Minibinder variants against Legionella pneumophila SecB

The target is the protein-export protein SecB from Legionella pneumophila.

Target sequence: MTEQLNTNQQNDEAQFMIQRIYIKDLSYETPNTPAVFQQQWEPELKLDLNTTTTQLDKNVYEVVLTVTTTVMNQKTTAFLVEVKQAGIFTIQGAAASQLDHLLHSFCPSILFPYAREAITSQVIRGSFPQLVLAPINFDALYMQQLEEKQKATGAKDETVSH

Starting binder sequence: GRITMDQLGELFAEAQAAQAAGEEELQAARDRGEGSDELHLSFMRQLRELLEELIRRINAANQ

Here is the predicted structure of the unmutated complex.
């Protein structure tokens, strides 16, 4: 009797749809042109990533991946590109933990190649040599962030805290 | 259909693997002095086409 009630729950299969992918914001600066072109090219790349999510409606989310690329050439900024790459996703039937995982891992992983294309195009338009951006494992980043969140609850150093 | 979380994970892993392989190929070409703007743009276009196909597969699986 009670086992029949326990089996009334369905296996959770999610609906996941990608409704739209678009650039929300793009900035591109070359603050030291044309002089920087006279320097020997020895670039140092800094890449910053930030993901934000906004619930737009029931089961509808905007995910924005902000990718900021700063390239220094011999202590001089060669260029700065920032892309806010966005997507609208419909996610239905996912448990809360699955939803969080999709929004912070899967969605950004879909958005990043679009952001990379935008950055590469701007580098070409600036007449700078191409740089290969390192691959990003958003699932690994998400899992690391979860682990850091669990540590922030003080589980390791309770005896030291007051 | 509906798509399972495991199926989504597999499609995601395929896209990541394809992207990583292309990036390694571009870096190898650059290391040999064979890199060019046109080669980078061609790779980016191919990657975009792959992703758009994966998006269509994902959306179709949910119809």
């Amino acid at each position: 009797m009670t086992e029949q009630l326990n089996t009334n729950q369905q296996n959770d299969e999610a609906q996941f749809m990608i409704q739209r992918i678009y650039i929300k914001d793009l900035s591109y600066e070359t603050p030291n042109t044309p002089a920087v072109f006279q320097q020997q090219w020895e670039p140092e790349l800094k890449l910053d990533l930030n993901t934000t999510t906004t619930q737009l409606d029931k089961n509808v989310y905007e995910v924005v991946l902000t990718v900021t690329t700063t390239v220094m050439n011999q202590k001089t900024t060669a260029f700065l590109v920032e892309v806010k790459q966005a997507g609208i996703f419909t996610i239905q039937g996912a448990a809360a933990s699955q939803l969080d995982h999709l929004l912070h891992s899967f969605c950004p992983s879909i958005l990043f190649p679009y952001a990379r294309e935008a950055i590469t195009s701007q580098v070409i338009r600036g007449s700078f040599p191409q740089l290969v951006l390192a691959p990003i494992n958003f699932d690994a980043l998400y899992m690391q962030q979860l682990e850091e969140k669990q540590k922030a609850t003080g589980a390791k150093d309770e005896t030291v805290s007051h | 259909g509906r798509i399972t979380m495991d199926q989504l994970g597999e499609l995601f892993a395929e896209a990541q693997a394809a992207q990583a392989a292309g990036e390694e190929e571009l870096q190898a070409a650059r290391d040999r002095g064979e890199g060019s703007d046109e080669l980078h743009l061609s790779f980016m276009r191919q990657l975009r086409e792959l992703l758009e196909e994966l998006i269509r597969r994902i959306n179709a699986a949910n119809q």

All structures and binding effects described here are predicted by computation, and none has been measured.

Round 1 tests L47F in the binder's second helix, where Leu47 rests against target Pro113. Entry — L47F, binder against the target: a large predicted improvement on the starting design. Phe47 has no stable target contact of its own. Binder Glu23 gains target Val132, while a few contacts go, including the backbone hydrogen bond from binder Ile3 to target Ala14. These changes do not explain the gain. The L47F variant becomes the template, the best design so far and the base for the next mutation.

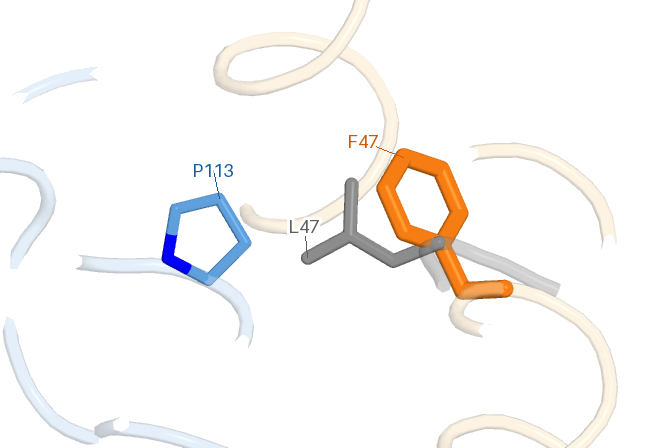
L47F beside target Pro113, with the old side chain in gray, the new one in orange and the target residue in blue. Here and below, any dashes link polar atoms that lie close in one sampled model; the text follows the consensus of the predictions, so the two can differ.

Round 2 makes I55S in the second helix, where Ile55 lies against target Ile18 and Tyr114. Here is the call for I55S: predicted binding is sharply down. The variant cannot be placed reliably on the target. A small polar serine probably leaves this hydrophobic patch uncovered, and the template keeps Ile55.

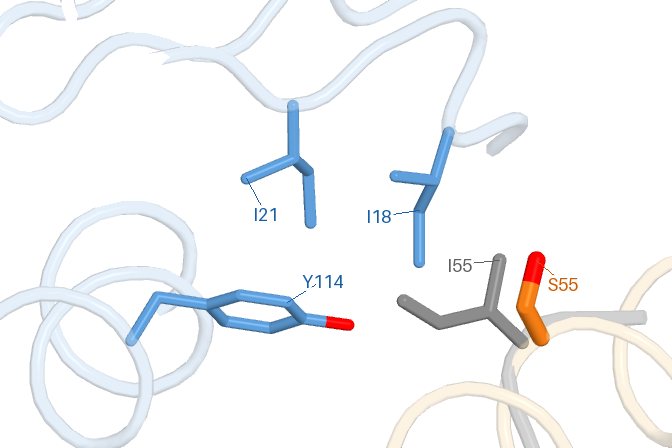
I55S laid onto the template's pose, with target Ile18, Ile21 and Tyr114.

Round 3 tries D37A near the start of the second helix, where Asp37 touches target Ile124. In our computational screen, D37A is predicted to weaken binding. Ala37 contacts target Ile124 and Gln130, but the binder shifts. It gains some contacts elsewhere, while binder Phe12 loses target Ile110 and binder Gln19 loses target Pro113 and Arg116. A polar residue here may help maintain the binder's seating. Asp37 stays.

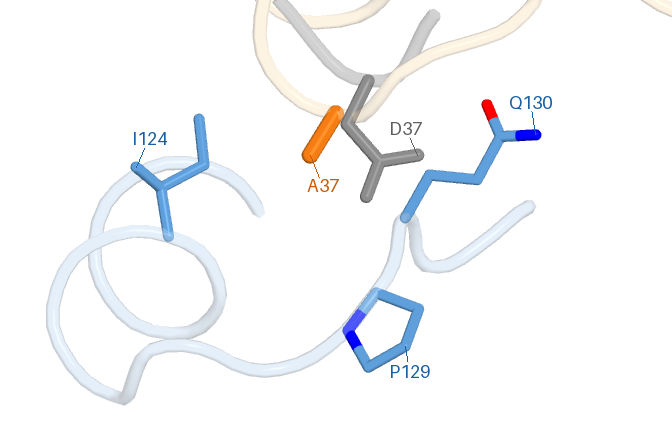
D37A with target Ile124, Pro129 and Gln130, the old binder laid onto the new pose.

Round 4 introduces E52W in the second helix, where Glu52 leans on target Tyr114 and hydrogen bonds to it. Entry — E52W: a large predicted regression from the template. No dependable binding pose emerges. A bulky ring may be a poor substitute for a flexible, charged side chain beside this tyrosine. The template is unchanged.

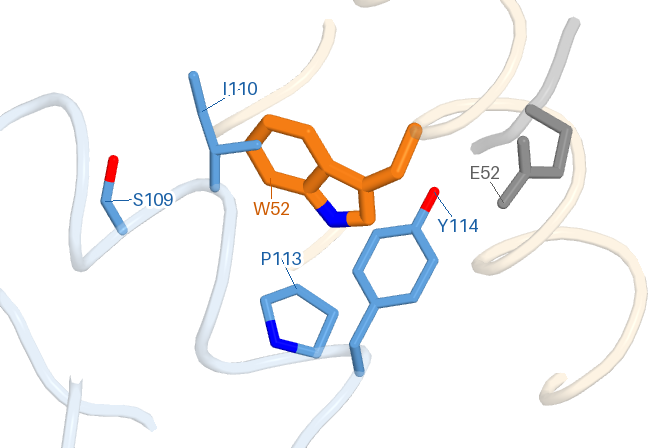
E52W laid onto the template's pose, with target Ser109, Ile110, Pro113 and Tyr114.

Round 5 tests R48Y one helical turn away. Binder Arg48 lies along target Tyr114 and forms a salt bridge with target Glu117. Here is the call for R48Y: computed binding is far lower. The variant's placement is uncertain, but tyrosine cannot supply the positive charge for the salt bridge, which is a likely cause. Arg48 is retained.

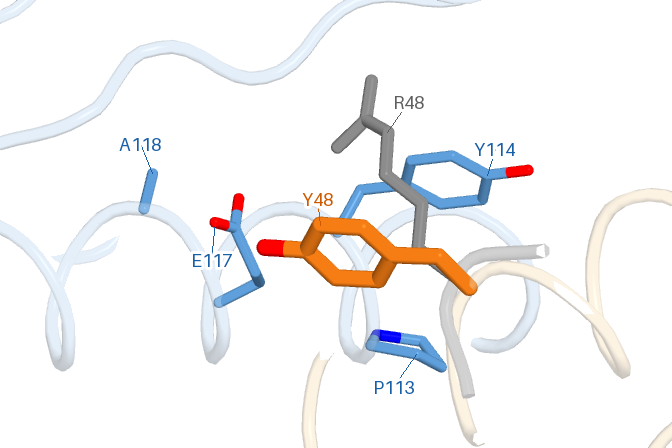
R48Y laid onto the template's pose, with target Pro113, Tyr114, Glu117 and Ala118.

Round 6 moves to the first helix with A15W, where Ala15 has no lasting contact with the target. In our screen, A15W is predicted to strengthen binding. Trp15 reaches target Ser109. Binder Ile3 regains its backbone hydrogen bond to target Ala14, and binder Glu23 and Leu26 pick up target Pro135 and Val132, respectively, though binder Arg2 and Gln19 lose contacts. The large ring plausibly spans a gap that alanine leaves open. A15W joins the template.

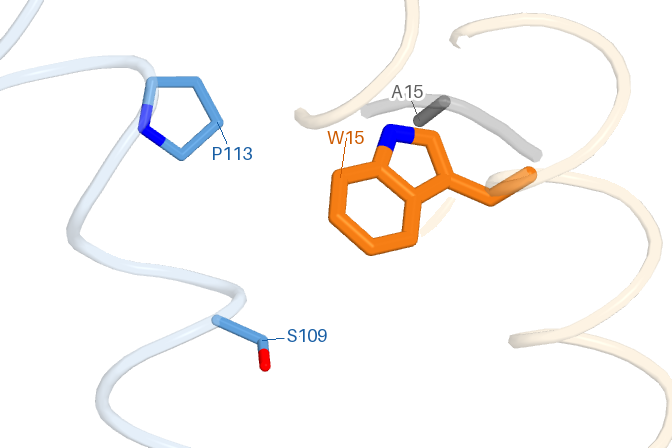
A15W with target Ser109 and Pro113.

Round 7 tries M5I at the start of the first helix, where Met5 only grazes target Asn11, Asp12, Ala14 and Gln98. Entry — M5I: essentially no predicted change from the template. Ile5 settles against target Ala14, apparently trading one modest hydrophobic contribution for another. The template keeps Met5.

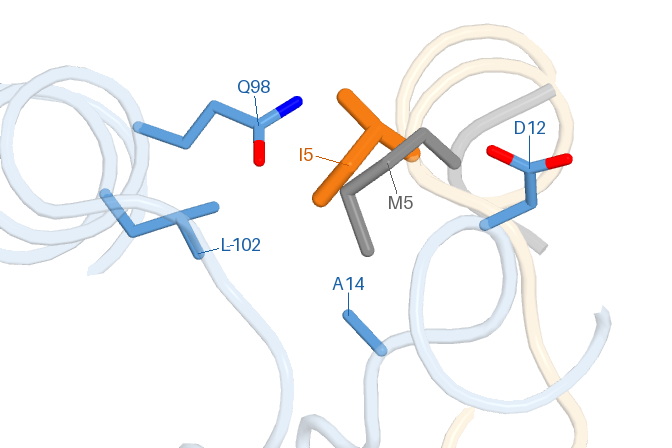
M5I with target Asp12, Ala14, Gln98 and Leu102.

Round 8 makes R48D, replacing the binder arginine that contacts target Tyr114 and pairs with target Glu117. The call for R48D is that predicted binding falls steeply. Asp48 hydrogen bonds to target Tyr114, but the salt bridge is gone and the binder moves. Despite some new contacts, binder Leu8, Phe12 and Asp37 lose target Phe106, Ile110 and Ile124, respectively. Together with R48Y, this suggests that the target glutamate needs a long, positively charged partner. Arg48 stays.

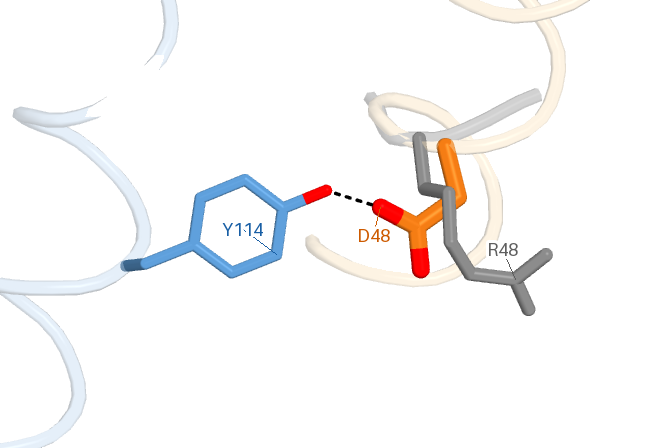
R48D with target Tyr114, the old binder laid onto the new pose.

Round 9 tests F47W. In the current template, binder Phe47 sits against target Arg116. The screen predicts that F47W weakens binding greatly. Trp47 only brushes that arginine. Binder His40 gains target Thr120, but binder Glu23 and Leu26 lose target Pro135 and Val132. The double ring may be too large for a space that suits a single ring, disturbing the neighbouring helix. Phe47 is kept.

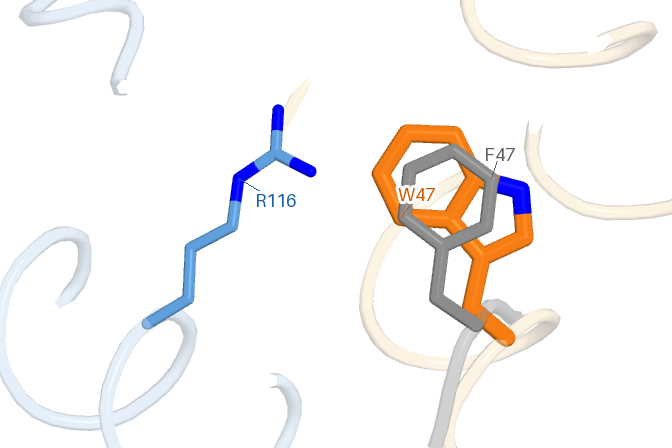
F47W with target Arg116.

Round 10 introduces E52F, with binder Glu52 now making only glancing contact with target Tyr114. Entry — E52F: a large computed regression from the template. The variant has no trustworthy pose. A second aromatic residue fares badly here, although the glutamate's faint contact does not account for so large an effect. The template retains Glu52.

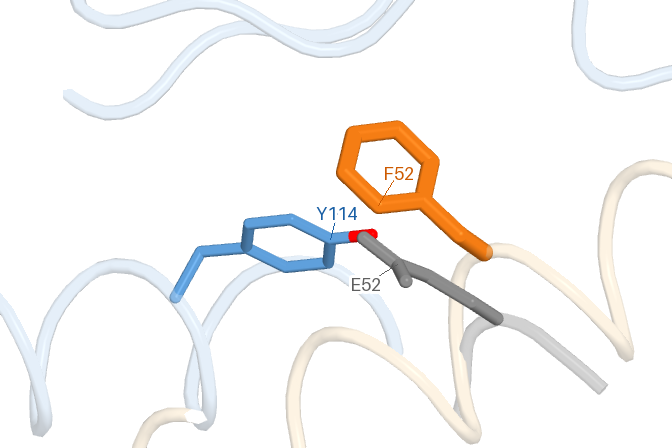
E52F with target Tyr114.

Round 11 makes G35L in the loop between the binder's helices, where Gly35 has no consistent target partner. Here is the call for G35L: predicted binding is up. Leu35 lies against target Gln130 and makes a backbone hydrogen bond to it. Binder His40 gains target Thr120, while binder Phe12 and Leu26 lose target Ile110 and Val132. Leucine probably adds contact surface and limits the loop's flexibility, which could favor the hydrogen bond. G35L is carried forward.

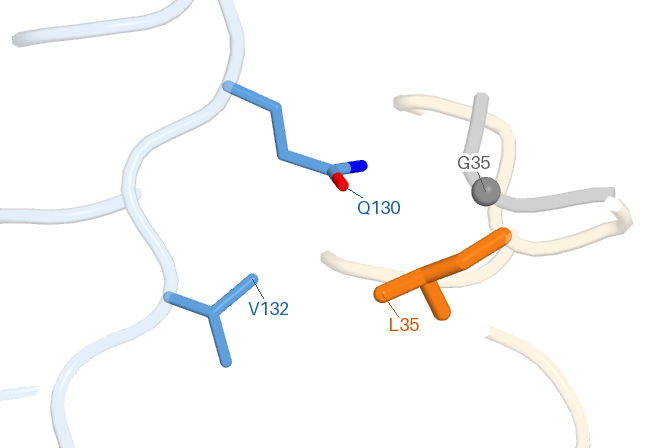
G35L with target Gln130 and Val132.

Round 12 applies E52W to this updated template, in which Glu52 still just skims target Tyr114. In our computational screen, E52W is predicted to weaken binding. Trp52 finds no stable contact on the target. The drop is less severe than in round 4, but the mutation seems to give up a charged, helix-friendly residue without gaining any packing. Glu52 remains.

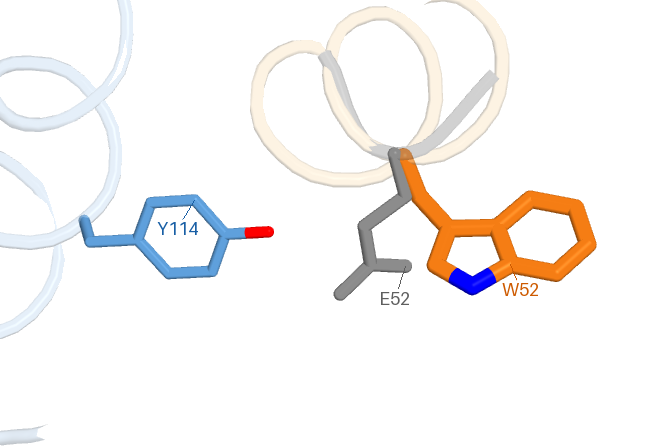
E52W with target Tyr114.

Round 13 tries F47Y, adding a hydroxyl to the binder ring that rests on target Arg116. Entry — F47Y: no appreciable predicted change from the template. Tyr47 keeps the arginine contact, and binder Asn62 gains target Gln15. Ring size appears to matter more than the hydroxyl, since both single-ring residues suit this position. The template stays with Phe47.

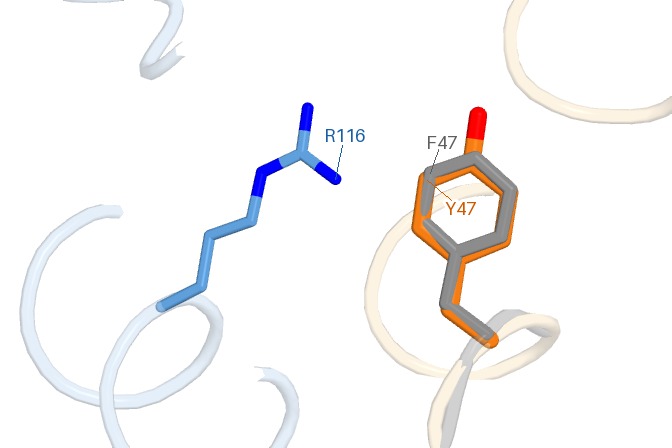
F47Y with target Arg116.

Round 14 tests L51A in the middle of the second helix, where Leu51 contacts target Ile110, Pro113 and Tyr114. Here is the call for L51A: modelled binding is up. Of those three, Ala51 keeps only Pro113. However, binder Phe12 and Trp15 now both reach target Ile110, and binder Glu52 settles against target Tyr114. The smaller side chain probably makes room for its neighbours to fit against the target helix. L51A enters the template.

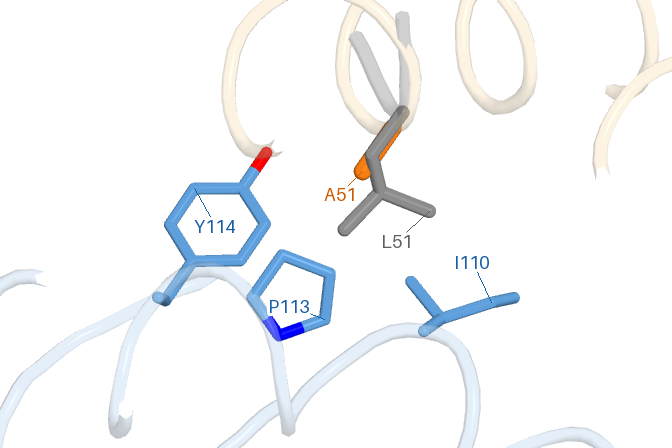
L51A with target Ile110, Pro113 and Tyr114.

Round 15 makes Q63H at the binder's C-terminus, where Gln63 lightly touches target Met17. In our screen, Q63H is predicted to leave binding about the same. His63 makes fuller contact with that methionine, but packing at a presumably mobile chain end may be worth little. Gln63 is kept.

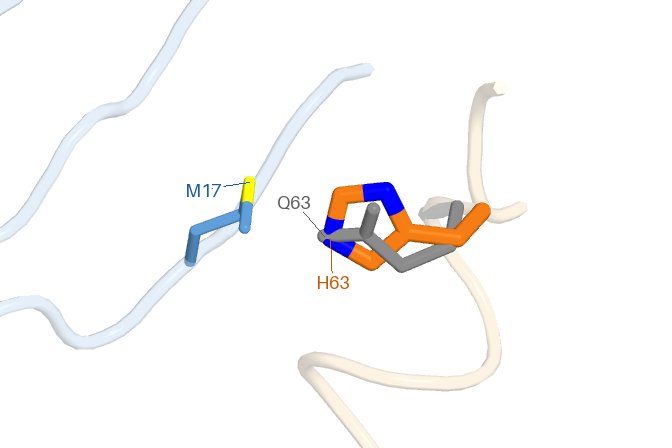
Q63H with target Met17.

Round 16 introduces D37H, with binder Asp37 still resting on target Ile124. Entry — D37H: predicted binding is level with the template. His37 holds the same contact. Taken with D37A, this suggests that the negative charge is dispensable so long as the side chain is polar or larger than alanine. The template keeps Asp37.

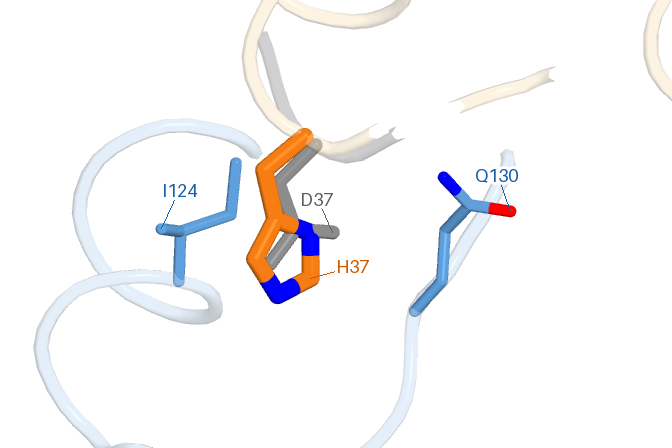
D37H with target Ile124 and Gln130.

The best design in the series carries A15W, G35L, L47F and L51A. It is predicted to bind far better than the starting design, and its interface is modelled with confidence.

Final binder sequence: GRITMDQLGELFAEWQAAQAAGEEELQAARDRGELSDELHLSFMRQFRELAEELIRRINAANQ

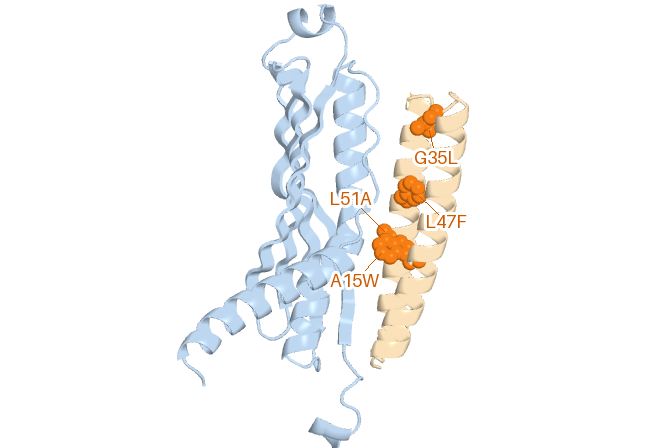
The whole final complex, with the target in pale blue, the binder in pale orange and the side chains that differ from the start as orange spheres.

The predictions favor a binder that covers the target's hydrophobic strand and helix surfaces with nonpolar side chains. Binder Leu8, Phe12, Leu54, Ile55 and Ile58 together cover target Phe16, Ile18, Ile21, Phe106, Ile110 and Tyr114. Of these binder positions only 55 is tested, and there isoleucine is strongly preferred to serine. Beside this patch, target Glu117 calls for a long, positive side chain at binder position 48. The model also pairs binder Glu23 with target Arg116 and shows hydrogen bonds from binder Ile3, Met5, Asn59 and Asn62 to the target backbone, though no mutation isolates their value.

Around these anchors, the predictions favor matching size to the available room. On the binder, that means a large aromatic at 15 to reach target Ser109 and Ile110, a single aromatic ring at 47 against target Arg116, and a small residue at 51 over target Pro113, at least with those two rings in place. Leucine is preferred to glycine at binder position 35, next to target Gln130, while the mutations tried at 5 and 63 make little difference. The binder changes to avoid, as computed, are loss of the positive charge at 48, a small polar residue at 55, tryptophan at 47, aromatic replacements for Glu52 and alanine at 37.